User: The target is a bacterial DUF4286 domain-containing protein.

Target sequence: MNLYEIWVDLAPGAKDRELISAIQNWLDHHVQNQTIETYRISRRKFGFGFAPLGEFHITIETSDLAQLDAAFSLTATRTGDVEHLHREVYSRVTNYHAALYRDFPDPQDMR

Starting minibinder: MTEEDIERILEALAREVYPGLPPLKARVALHMAREVLSINSEHNPGIRTAFRDERGRLLARVRPDNRLEVIR

Expert: Every structure and outcome here is computed, not measured.

User: Is this binder improved by H43Q?

Expert: It appears not; predicted binding hardly changes. His43, on the binder's second helix, hydrogen-bonds to the backbone of target Tyr90 and rests against Ser91. Glutamine trades these for contact with target Thr94, apparently an even exchange. The starting design remains the template, the best so far.

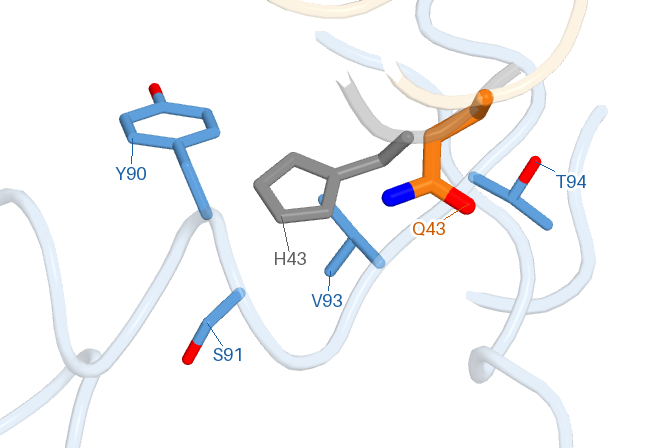
H43Q near target Tyr90, Ser91 and Thr94, with the old side chain gray, the new one orange and target residues blue. In every panel, a dashed line is a polar contact in that particular model; the description keeps to bonds found in a majority of the models.

User: Consider E35Q. Does it raise, lower or preserve binding?

Expert: It preserves predicted binding. Binder Glu35, on the same helix, touches target Phe72 and hydrogen-bonds to His86. Glutamine keeps that bond and adds bonds to target Tyr4 and Tyr96, but leaves Phe72. The charge seems dispensable here, and the template stays.

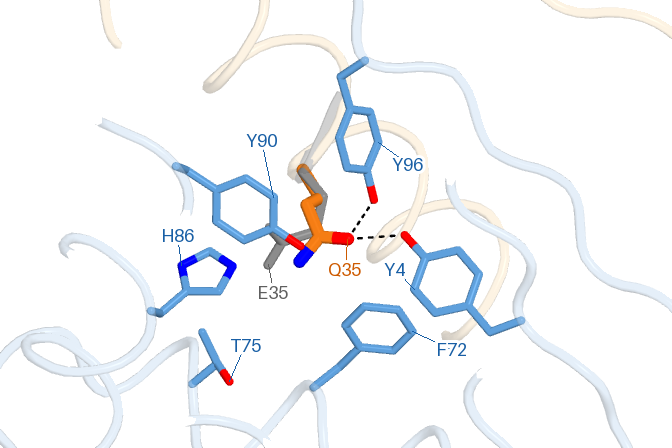
E35Q with target Tyr4, Phe72, His86 and Tyr96.

User: Explain what R27Y, M32R and I39E do together.

Expert: They severely impair predicted binding, and the binder no longer has a reliable modelled placement. In the template, Arg27 forms a salt bridge with target Asp69, Met32 nestles against target Tyr4, Phe72, Ala99 and Leu100, and Ile39 against target Tyr90 and Tyr96. Putting charges on these greasy patches is probably costly, but no swap can be singled out. None is kept.

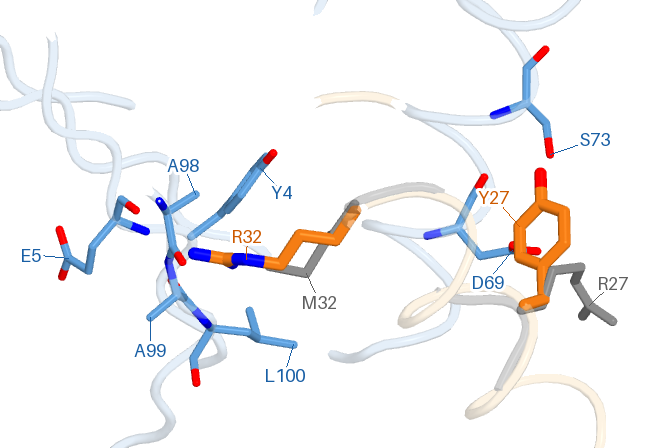
R27Y and M32R laid onto the template's pose, near target Tyr4, Asp69, Ala99 and Leu100.

User: Suppose I introduce L24Y. What happens to binding?

Expert: Predicted binding decreases. Leu24, early in the binder's second helix, lies against target Leu65, Ala66 and Asp69. Tyrosine reaches only Leu65, which binder Val28 stops touching. The ring may be too bulky, so leucine stays.

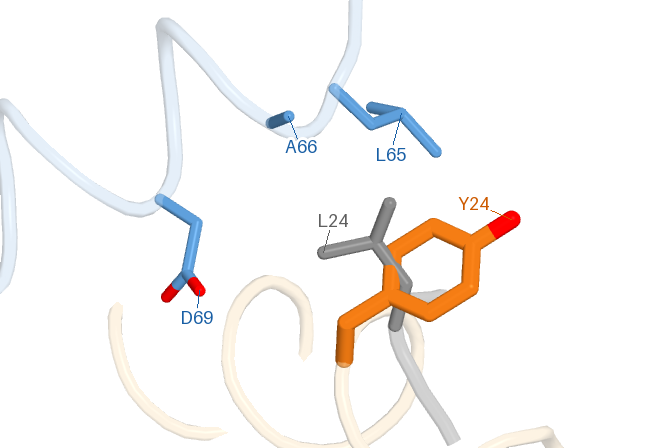
L24Y with target Leu65, Ala66 and Asp69.

User: Would R27Y alone hurt the binder's grip?

Expert: Yes, it is predicted to weaken binding. Binder Arg27 pairs with the negative charge of target Asp69, which the uncharged tyrosine only grazes. Losing the salt bridge is the likely cost, and arginine stays.

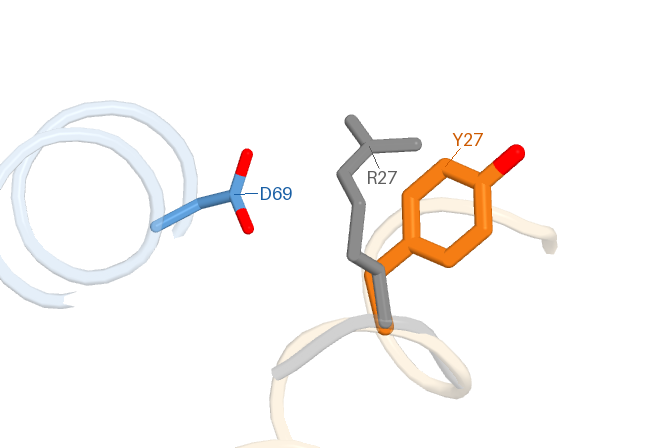
R27Y beside target Asp69.

User: I only have budget for variants that improve binding. Does H31R with I47L and R52V qualify?

Expert: It qualifies; predicted binding goes up. Binder His31 only leans on target Phe72. Arginine keeps that contact, forms a salt bridge with Asp69, and hydrogen-bonds to the Asp69 backbone and to Ser73. In the binder's following loop, Ile47 skims target Asn95, whereas leucine settles against His97. Binder position 52, on a strand, has no lasting target contact either way. Arg31 looks like the main contributor, though this round cannot isolate it. All three swaps enter the template.

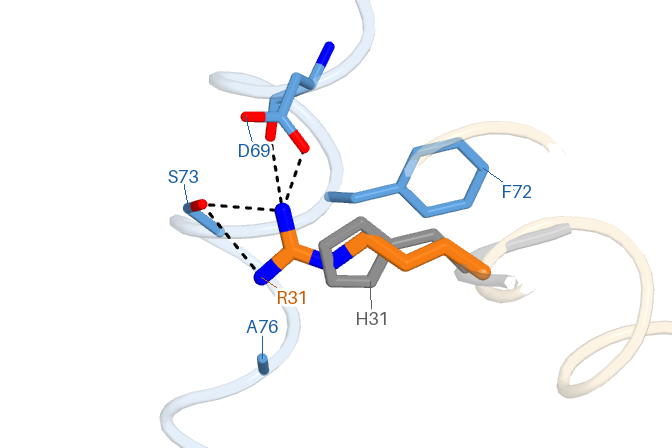
H31R with target Asp69, Phe72 and Ser73.

User: Is the new template improved by R27Q, N44L and L47R?

Expert: It appears not; predicted binding worsens. Binder Gln27 replaces the salt bridge to target Asp69 with a neutral hydrogen bond. In the binder's loop, Leu44 loses asparagine's bond to target Asn95 and just brushes Thr94, while Arg47 gives up target His97 for a faint touch on Asn95. Any of these could matter, and all are dropped.

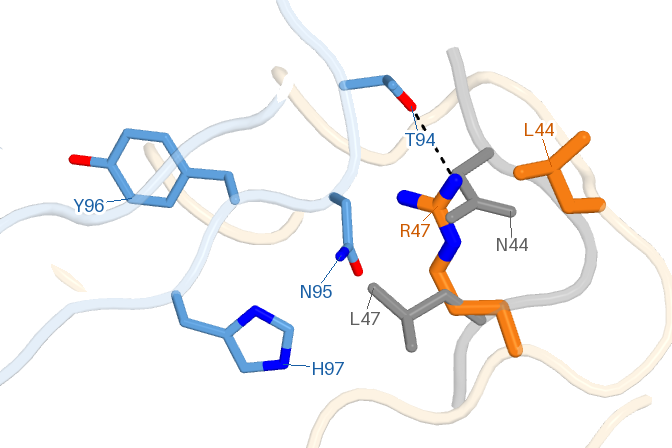
N44L and L47R near target Thr94, Asn95 and His97.

User: Consider R27H. Does binding rise, fall or hold?

Expert: It is predicted to fall. Histidine, shorter and mostly uncharged, scarcely reaches target Asp69, and binder Arg31 also loses its bond to that residue's backbone. As with tyrosine, the missing salt bridge is the probable cause. The template keeps Arg27.

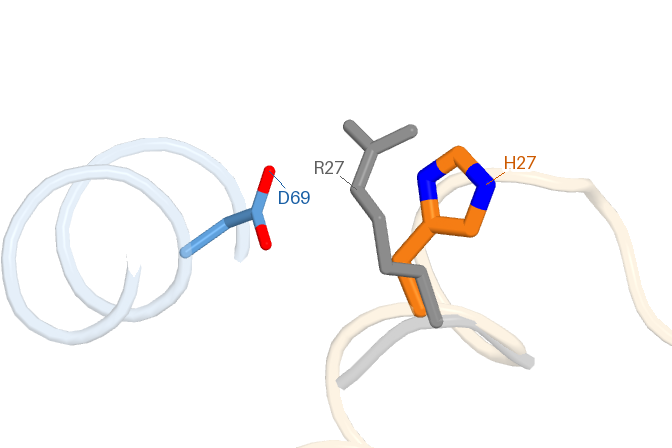
R27H beside target Asp69.

User: Explain what L24A does to binding.

Expert: It impairs predicted binding. Binder Leu24 covers target Leu65, Ala66 and Asp69, while alanine holds no stable contact. Alanine seems too small and tyrosine too large, so the medium-sized leucine remains.

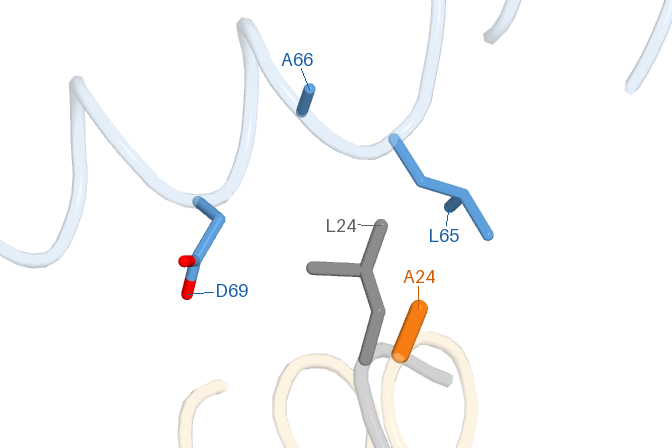
L24A with target Leu65, Ala66 and Asp69.

User: What happens if I introduce N44S?

Expert: Predicted binding increases. Binder Asn44 hydrogen-bonds to target Asn95, and serine bonds to that residue's backbone instead. Binder Glu35 also gains contact with target Tyr96. The shorter side chain may let the two proteins sit more snugly. Ser44 joins the template.

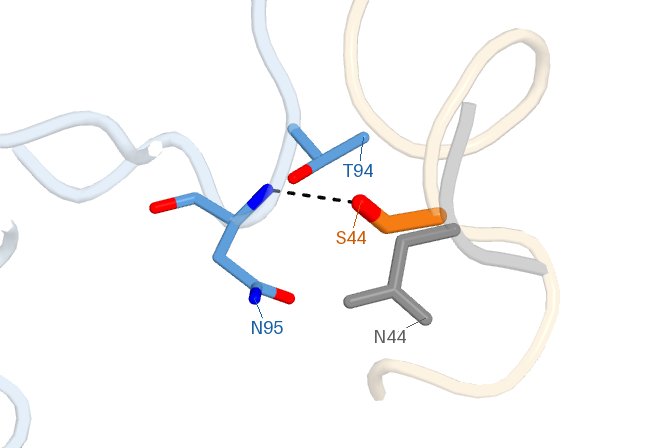
N44S near target Thr94 and Asn95.

User: Would H43Q hurt the grip of this template?

Expert: No, it is predicted to improve it. Binder His43 touches target Tyr90 and Ser91 and bonds to the Tyr90 backbone. Glutamine still touches both, adds Thr94, and bonds instead to the backbones of Ser91 and Val93. This swap made no clear difference in the first round, so the intervening changes, perhaps neighboring Ser44, seem to position its amide better. Gln43 is carried forward.

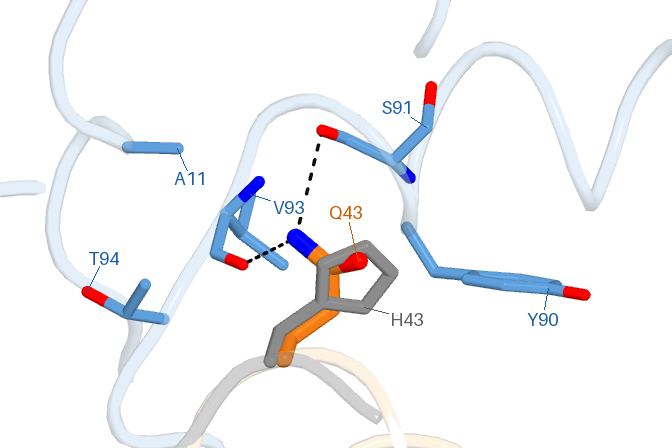
H43Q with target Tyr90, Ser91, Val93 and Thr94.

User: Does L24R with R31H and L47A qualify as an improvement?

Expert: It doesn't; predicted binding goes down. Binder Arg24 keeps leucine's contacts and adds a salt bridge to target Asp69, and binder Val28 now reaches target Phe72. However, His31 retains only Phe72, losing arginine's links to Asp69 and Ser73, and Ala47 lets go of target Asn95 and His97. The losses seem to outweigh the gains, leaving Arg24's own effect unknown. The template stands.

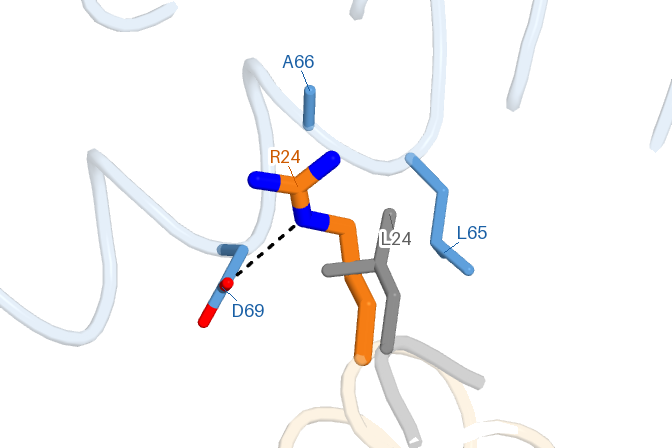
L24R with target Leu65, Ala66 and Asp69.

User: Is the binder improved by N40E?

Expert: It appears not; predicted binding worsens sharply. Asn40, late in the binder's second helix, touches target Tyr96 and hydrogen-bonds to its backbone. Glutamate, longer and unable to donate such a bond, makes no lasting contact. Binder Gln43 also loses target Ser91, and binder Ser44 its bond to target Asn95, so the disruption seems to spread. Asn40 stays.

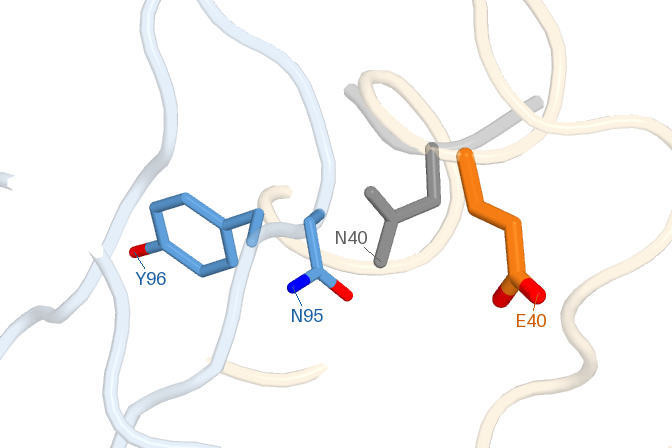
N40E near target Asn95 and Tyr96.

User: Consider E35L, E42Q and L47R together. Do they raise, lower or preserve binding?

Expert: They lower predicted binding greatly. Binder Leu35 touches target His86 and Tyr96 but cannot make glutamate's hydrogen bonds to them. Binder position 42 stays peripheral, grazing target Tyr90 and now Arg87. Binder Arg47 leaves target Asn95 but bonds to His97. Since polar glutamine was tolerated at 35, the lost bonds there are a plausible, unproven cause. The template is unchanged.

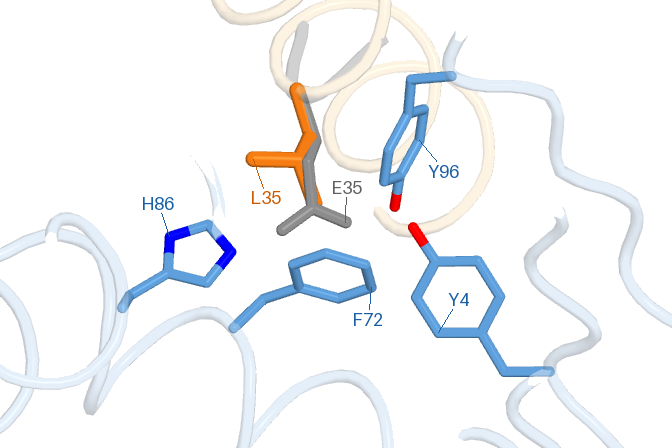
E35L with target Tyr4, Phe72, His86 and Tyr96.

User: Explain what K25Q does.

Expert: It leaves predicted binding about the same. Lysine and glutamine at this spot on the binder's helix both rest against target Leu65, so the contact probably needs no charge. Lys25 is retained.

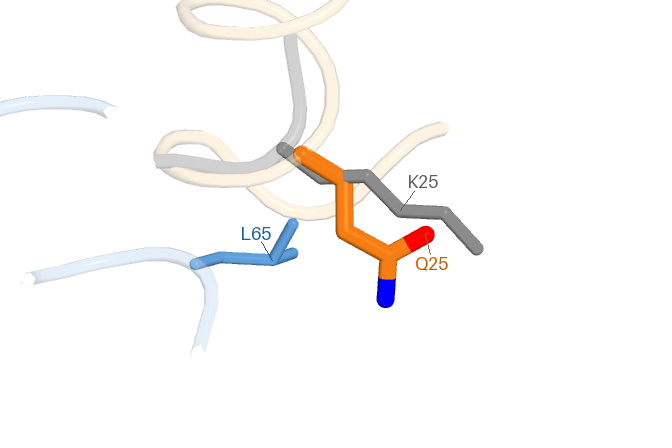
K25Q beside target Leu65.

User: Suppose I introduce N40Y. What happens?

Expert: Predicted binding decreases steeply. Tyrosine keeps binder Asn40's contact and backbone bond with target Tyr96, and binder Glu35 and Gln43 gain bonds to target Tyr90. Yet, as with glutamate at 40, Gln43 loses target Ser91 and Ser44 its bond to target Asn95. Both larger replacements seem to unseat these neighbors, so the template keeps asparagine.

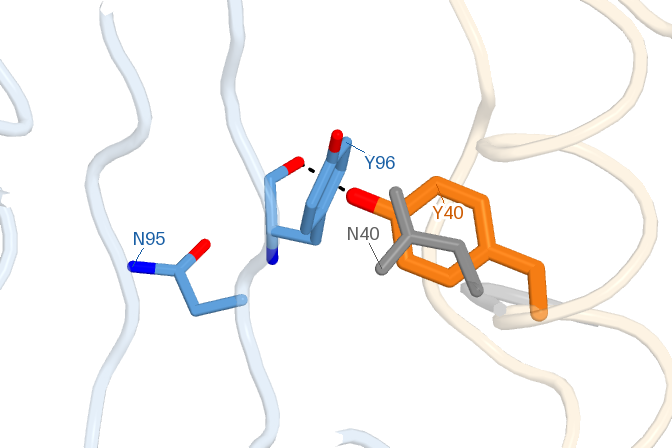
N40Y near target Asn95 and Tyr96.

User: Would V36M hurt the binder's grip?

Expert: No, predicted binding holds steady. Binder Val36, midway along the second helix, sits against target Tyr96, and methionine does likewise. Its extra length apparently adds nothing, so valine stays.

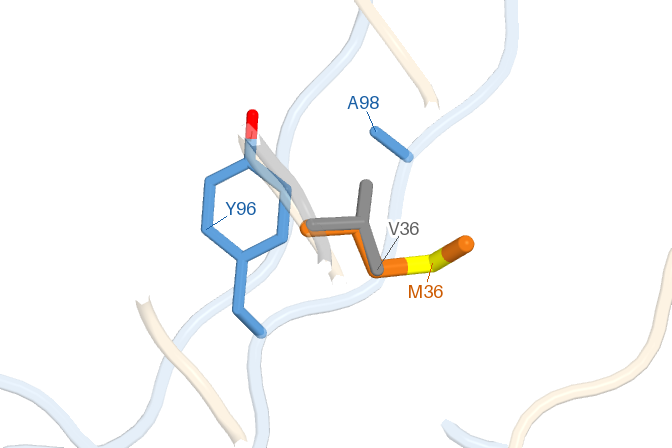
V36M near target Tyr96 and Ala98.

User: Which design is best overall?

Expert: The template carrying H31R, H43Q, N44S, I47L and R52V. It is predicted to bind far better than the start, with a confidently modelled interface.

Final sequence: MTEEDIERILEALAREVYPGLPPLKARVALRMAREVLSINSEQSPGLRTAFVDERGRLLARVRPDNRLEVIR

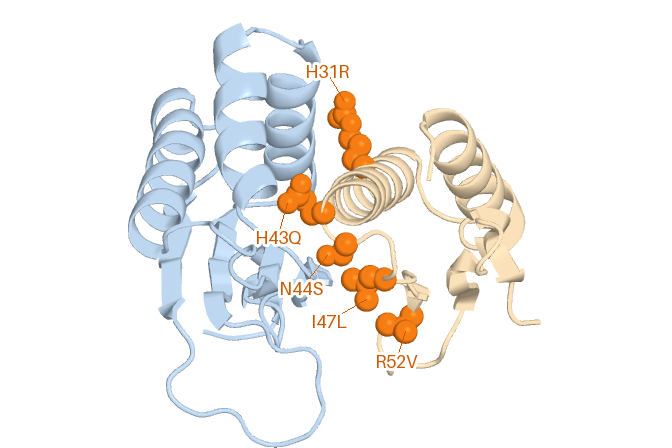
The final complex, with the target pale blue, the binder pale orange and side chains that differ from the start as orange spheres.

User: What does this target want from a binder?

Expert: The predictions favor a helix that alternates nonpolar contacts with well-placed polar ones. At one end, medium-sized Leu24 and Val28 cover the area around target Leu65, while Arg27 and Arg31 offer positive charge to target Asp69. In the middle, hydrophobic Met32, Val36 and Ile39 meet the target's Tyr4, Phe72, Tyr90 and Tyr96, and position 35 appears to need a polar partner for target His86.

At the other end, compact Asn40 and Ser44, together with Gln43, hydrogen-bond to the target's backbone between Ser91 and Tyr96. Leu47 lies against target Asn95 and His97. Binder positions 25 and 36 tolerate the substitutions tried.

The predictions argue against tyrosine or alanine at 24, losing arginine at 27, and especially larger side chains at 40. Charges at 32 and 39 and leucine at 35 are also suspect, though they appear only alongside other swaps.